# Exploring a nanobody interface with a phosphoesterase

The target, a phosphoesterase from an Acidobacteriota bacterium: MLIGVLSDSHGRLEPLAEAAEVFSSRGVHTLIHCGDITTPEVVEALGNFEVHWVFGNCDWDEDPLRAAMSRHGHTCHGVRGELDVVGRRLGFTHGHRYELFQTMVTSGEYDVVFHGHTHIRRDEVEHGTRVICPGALHHAEPPGCLVLTVPELKAEWVDLVG

The starting binder, a 125-residue nanobody: QVQLVESGGGLVQTGGSLRLSCAASGRTSTIMTMGWFRQAPGKEREFVSSIRWYTGRTFYANSVKGRFTISRDNAKNTVYLQMNSLKAEDTAVYYCAATPAVLLRPSPPEKYNYWGQGTQVTVSS

The site combines an acidic helical stretch of the target (Glu14 to Ser24), a second helical patch (Glu41, Glu44, Ala45) and loop residues including Leu13, Asn48 and Phe49. All three of the nanobody's binding loops, CDR1 to CDR3, reach it. Residues are numbered sequentially along each chain, not by an antibody scheme.

Every structure and binding outcome here is an in silico prediction, not a measurement. Each candidate changes the parent, the best binder so far, and is compared with it.

## CDR3 near the target's Asn48

The first candidate is K111Q, at a CDR3 lysine that hydrogen bonds to the target's Asn48. The predicted verdict is inconsequential, and the parent stays. Glutamine only grazes Asn48, but the backbone of the binder's Val102 gains a hydrogen bond to it, which may compensate.

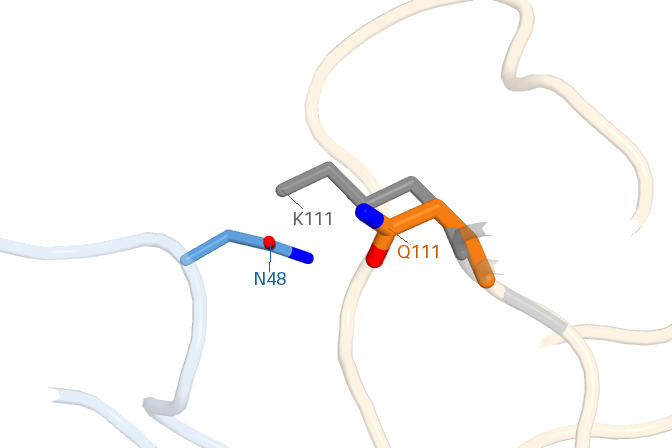
K111Q beside the target's Asn48, with the old side chain in gray, the new one in orange and target residues in blue. Each close-up shows one of several predicted models, with close polar atoms joined by dashes; only those that persist from model to model count as bonds in the text.

A101Y replaces a CDR3 alanine that brushes the target's Glu44, Ala45 and Asn48. Adding it should make binding much weaker, so it is dropped. The model finds no reliable binding position, perhaps because a rigid ring is awkward to fit here.

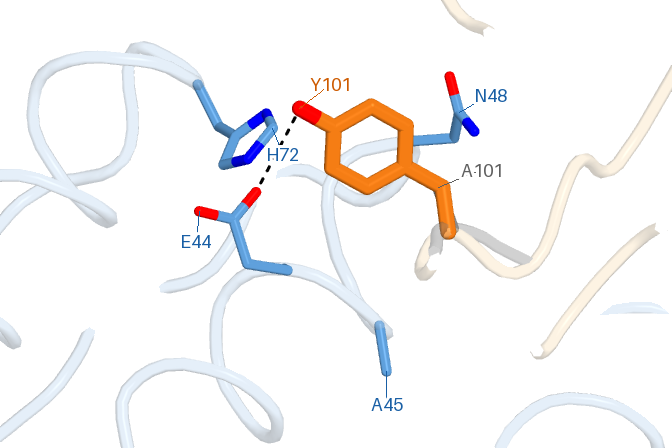
A101Y with the target's Glu44, Ala45, Asn48 and His72.

## CDR2 and the helical face

Y54G+P100I changes two loops. In CDR2, Tyr54 rests against the target's Leu13, Glu14 and Ala17; in CDR3, Pro100 lies against Glu44 and shares a backbone hydrogen bond with Ala45. As a result of the pair, predicted affinity falls sharply, and neither is kept. No dependable complex emerges, and this candidate cannot separate the two effects.

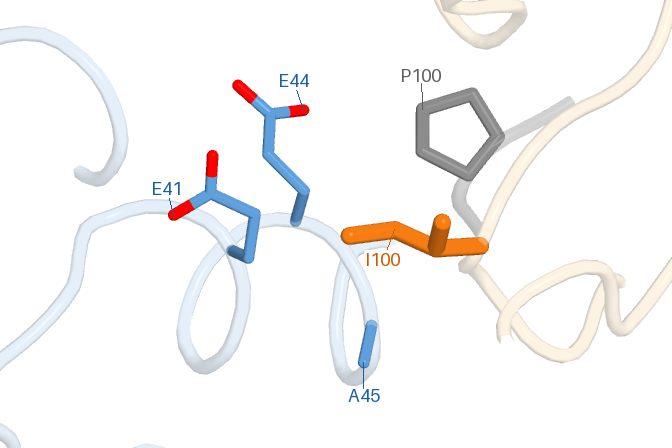
P100I with the target's Glu41, Glu44 and Ala45.

R52A removes a CDR2 arginine that forms a salt bridge with the target's Glu21 and a hydrogen bond with Ser24. With it in place, the binder is predicted to bind better and becomes the parent.

Ala52 makes no lasting contact, but other binder residues adjust: Thr55 hydrogen bonds to Glu21, Met32 reaches Leu13 and Val102 presses on Ala45, while Leu104 loses Phe49. The long arginine may have kept its neighbors from settling. A salt bridge does not always repay the cost of fitting and desolvating its charges.

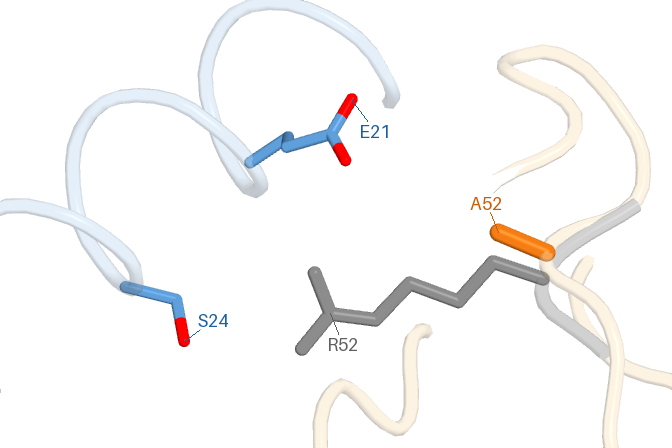
R52A with the target's Glu21 and Ser24.

## Around the three loops

T30S trims a methyl group from a CDR1 threonine lying against the target's Glu41. The computed verdict is neutral, leaving the parent unchanged. Serine hardly reaches Glu41, suggesting that this contact contributes little.

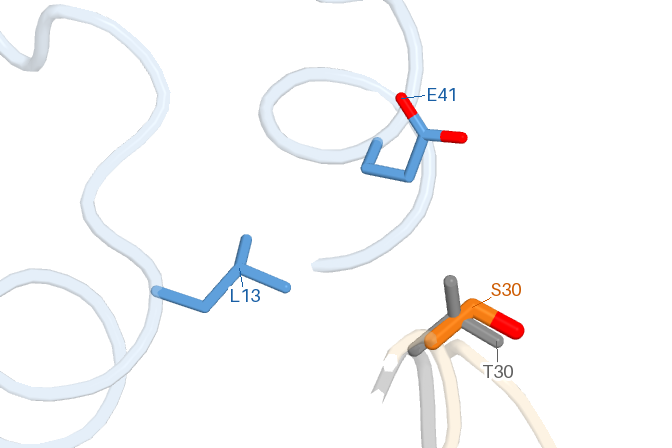
T30S with the target's Leu13 and Glu41.

K111Q returns on the R52A parent, where Lys111 still hydrogen bonds to the target's Asn48. It should make binding no different, and is not retained. Glutamine again only skims Asn48, this time with no new contact elsewhere, so the lysine's bond looks dispensable.

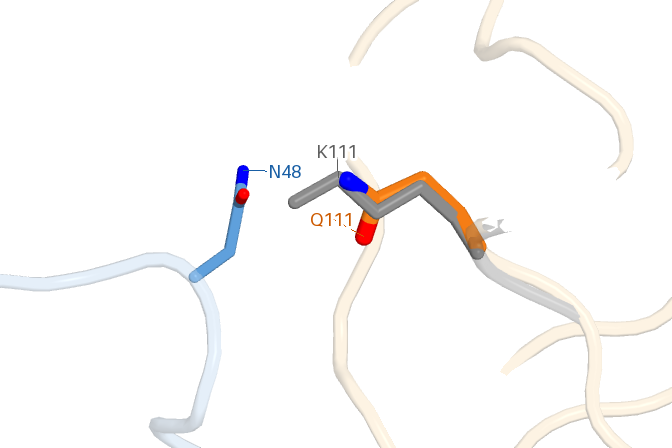
K111Q on the R52A parent, with the target's Asn48.

Y54G now appears alone, removing the binder's ring from the target's Leu13, Glu14 and Ala17. Predicted affinity drops steeply, and the parent keeps its tyrosine. Once again the model cannot place the binder with confidence. The ring probably anchors CDR2 by covering nonpolar surface, and glycine may also loosen the loop. This change could explain the earlier pair's result by itself, leaving P100I unresolved.

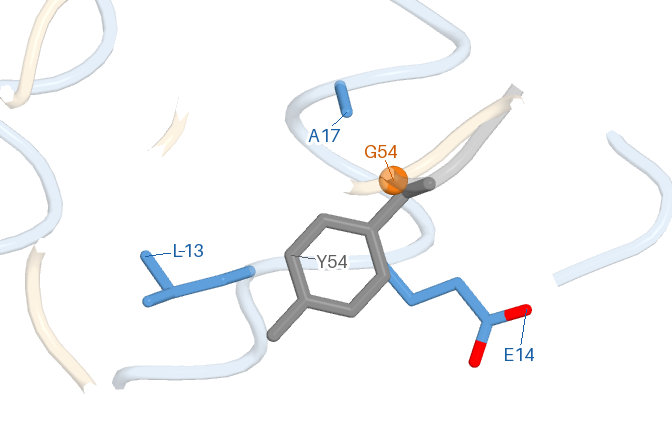
Y54G with the target's Leu13, Glu14 and Ala17.

T33A alters a CDR1 threonine with no persistent target contact. With it in place, modelled binding improves, and the parent now carries R52A+T33A.

Alanine makes no steady contact either. Elsewhere, the binder's Arg57 gains a hydrogen bond to Ser24, while Val102's backbone and Leu104 engage Asn48. Thr30, Thr55 and Pro100 lose their packing on the target's Glu41, Ala17 and Glu44, respectively. The effect seems indirect, possibly a shift in how the loops sit.

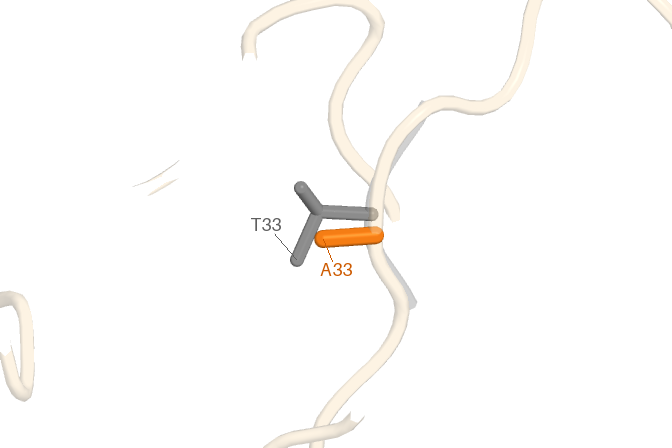
T33A, with no target residue close enough to be drawn.

## The target's Glu21 and Ser24

R57N shortens a CDR2 arginine that lies against the target's Glu21 and hydrogen bonds to Ser24. The predicted verdict is no real change, so Arg57 stays. Asparagine hydrogen bonds to Glu21 instead, suggesting that a neutral polar group serves about as well as a charge here.

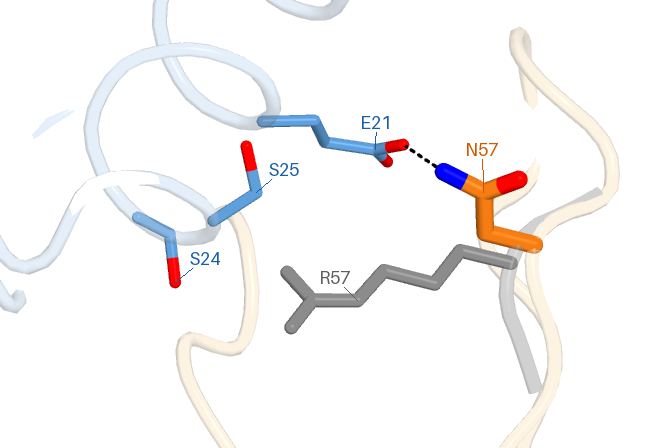
R57N with the target's Glu21, Ser24 and Ser25.

L104V shortens a CDR3 leucine that nestles against the target's Asn48 and Phe49 and hydrogen bonds through its backbone to Ser24. Adding it should weaken binding, and it is set aside. Valine only packs against Ser24, and the binder's Arg57 also loses its bond to that serine. New packing by the binder's Thr30, Pro100 and Val102 apparently cannot make up for the shorter reach.

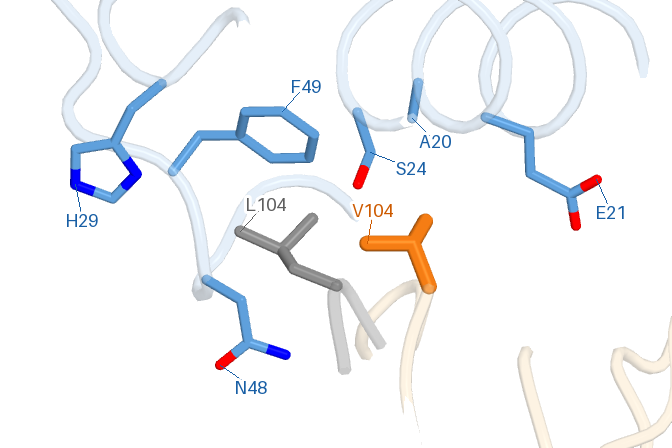
L104V with the target's Ala20, Glu21, Ser24, His29, Asn48 and Phe49.

T55S changes a CDR2 threonine resting on the target's Glu21. Predicted affinity holds, as does the parent. Serine hydrogen bonds to Glu21 and the binder's Val102 reaches Ala17, while Arg57 lets go of Ser24, seemingly an even trade.

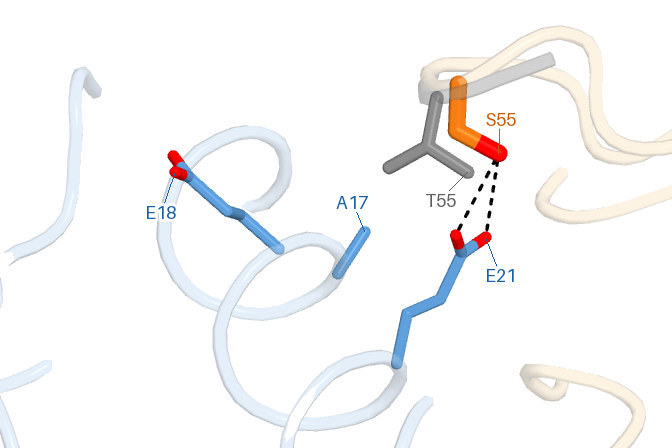
T55S with the target's Ala17, Glu18 and Glu21.

## Around the target's Ala45

M32F swaps out a CDR1 methionine that touches the target's Leu13 and Ala45. With it in place, the binder is expected to bind far worse, so methionine stays. Phenylalanine keeps both contacts and adds Ala17, while the binder's Arg57 loses its Ser24 bond. These contacts do not explain so large a drop; a stiff ring may fit poorly where a flexible chain adapts.

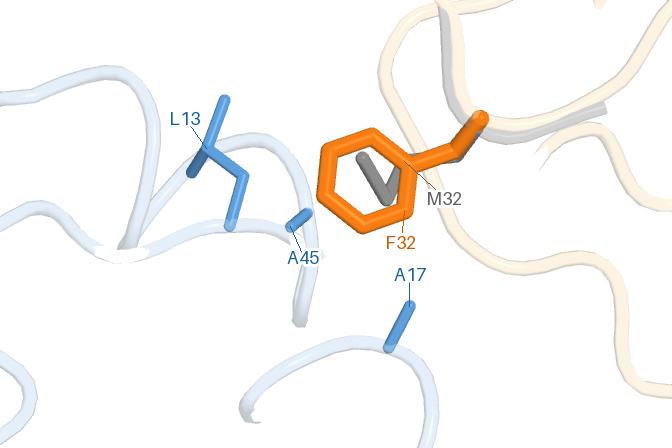
M32F with the target's Leu13, Ala17 and Ala45.

A101M revisits the binder's alanine at the edge of the target's Glu44, Ala45 and Asn48. The computed verdict is inconsequential, and it is not carried forward. Methionine settles against Gly47 and Asn48, and the binder's Thr30, Thr55 and Val102 gain packing, but Leu104 loses Asn48 and Arg57 loses Ser24. Size alone therefore seems not to be the problem with tyrosine here; flexibility may matter.

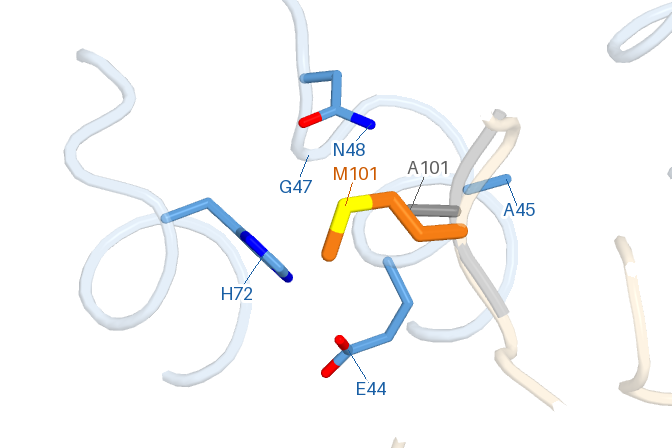
A101M with the target's Glu44, Ala45, Gly47, Asn48 and His72.

A101G+L104I changes that same lightly touching alanine and the CDR3 leucine that meets the target's Ser24, Asn48 and Phe49. Together they should make binding weaker, and both are discarded. Glycine still grazes the same residues, and isoleucine keeps leucine's contacts while adding packing on Ser24, so the contacts offer no clear explanation. A looser backbone or isoleucine's different branching could be responsible.

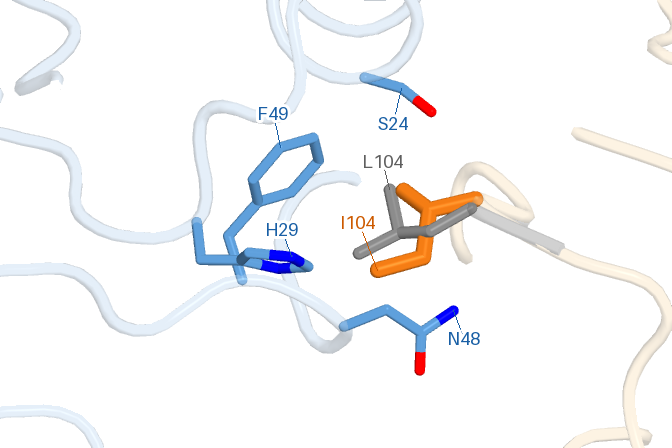
L104I with the target's Ser24, His29, Asn48 and Phe49.

## CDR2 and CDR3 along the target's Ala20 and Glu21

T55R+V102Y changes two binder residues. Thr55 rests on the target's Glu21, while Val102 sits against Ala20 and makes backbone hydrogen bonds to Ala45 and Asn48. As a result of the pair, predicted affinity increases, and both join the parent.

Arg55 lies along the target's Glu18 and Glu21, forms a salt bridge with Glu21 and hydrogen bonds to the backbone of Gly162. Tyr102 preserves valine's contacts and extends to Glu21, and the binder's Leu104 gains packing on Ser24. A positive charge suits this acidic surface and a ring covers more of it, but neither change can be credited alone.

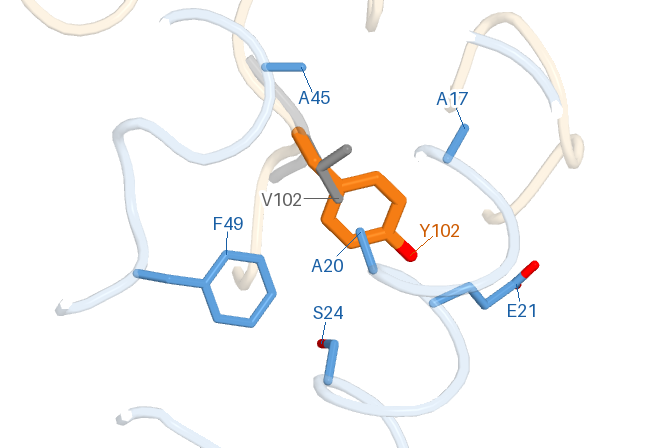
V102Y with the target's Ala17, Ala20, Glu21, Ser24, Ala45 and Phe49.

A101Y+Y102V moves the CDR3 tyrosine back one position. In the parent, Ala101 skims the target's Glu44, Ala45 and Asn48, while Tyr102 covers Ala20 and Glu21 and makes the two backbone bonds. With both changes in place, modelled binding is far worse, and the parent stands.

Tyr101 meets the target's Glu44 and Gly47 and hydrogen bonds to His72. Val102 keeps the backbone bonds but loses Glu21, while the binder's Arg57 loses Ser24 and Leu104 loses Asn48. The earlier A101Y result makes Tyr101 a suspect, though removing Tyr102 may contribute.

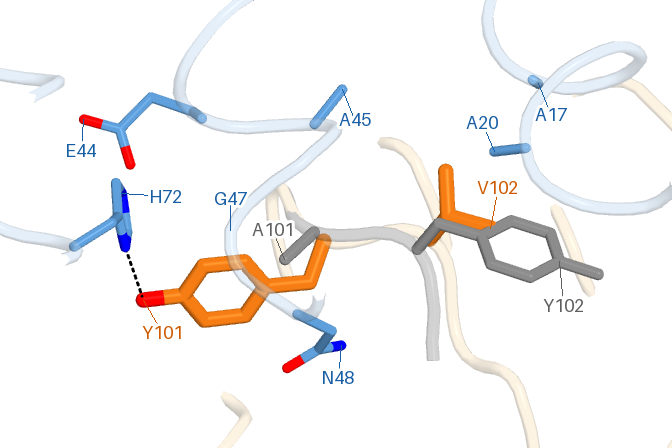
A101Y+Y102V with the target's Ala17, Ala20, Glu44, Ala45, Gly47, Asn48 and His72.

## What the target wants

The best design overall carries T33A+R52A+T55R+V102Y. It is predicted to bind far better than the starting nanobody, with a confidently modelled interface.

Its sequence: QVQLVESGGGLVQTGGSLRLSCAASGRTSTIMAMGWFRQAPGKEREFVSSIAWYRGRTFYANSVKGRFTISRDNAKNTVYLQMNSLKAEDTAVYYCAATPAYLLRPSPPEKYNYWGQGTQVTVSS

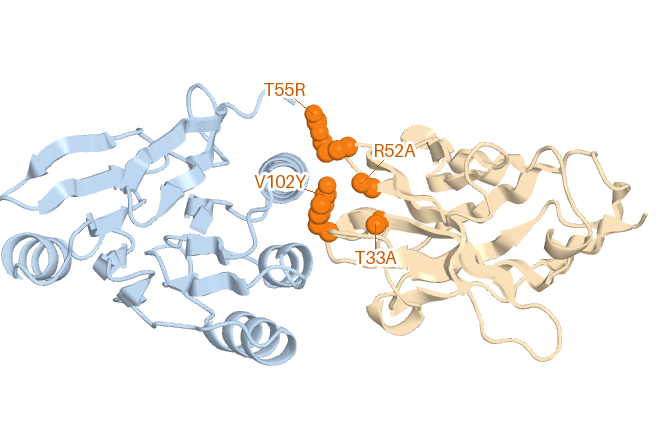
The final complex, with the target in pale blue, the binder in pale orange and side chains that differ from the start as orange spheres.

The predictions favor three packing residues on the binder: aromatic Tyr54 over the target's Leu13, Glu14 and Ala17, flexible Met32 against Ala17 and Ala45, and Leu104 reaching Asn48 and Phe49. They also favor Arg55 and Tyr102 together around the target's Glu21, with the backbone at 102 bonded to Ala45 and Asn48.

Small alanines are preferred to the original residues at binder positions 33 and 52. Positions 30, 57 and 111 tolerate the polar substitutions tried, and 101 accepts alanine or methionine. The binder's Arg27 forms a salt bridge with the target's Glu41 in both the starting and final designs, but its importance is untested.

The predictions argue against glycine at 54, phenylalanine at 32, tyrosine at 101, valine at 104 and the A101G+L104I pair. On this acidic surface, placement seems to matter more than simply adding positive charge or bulk.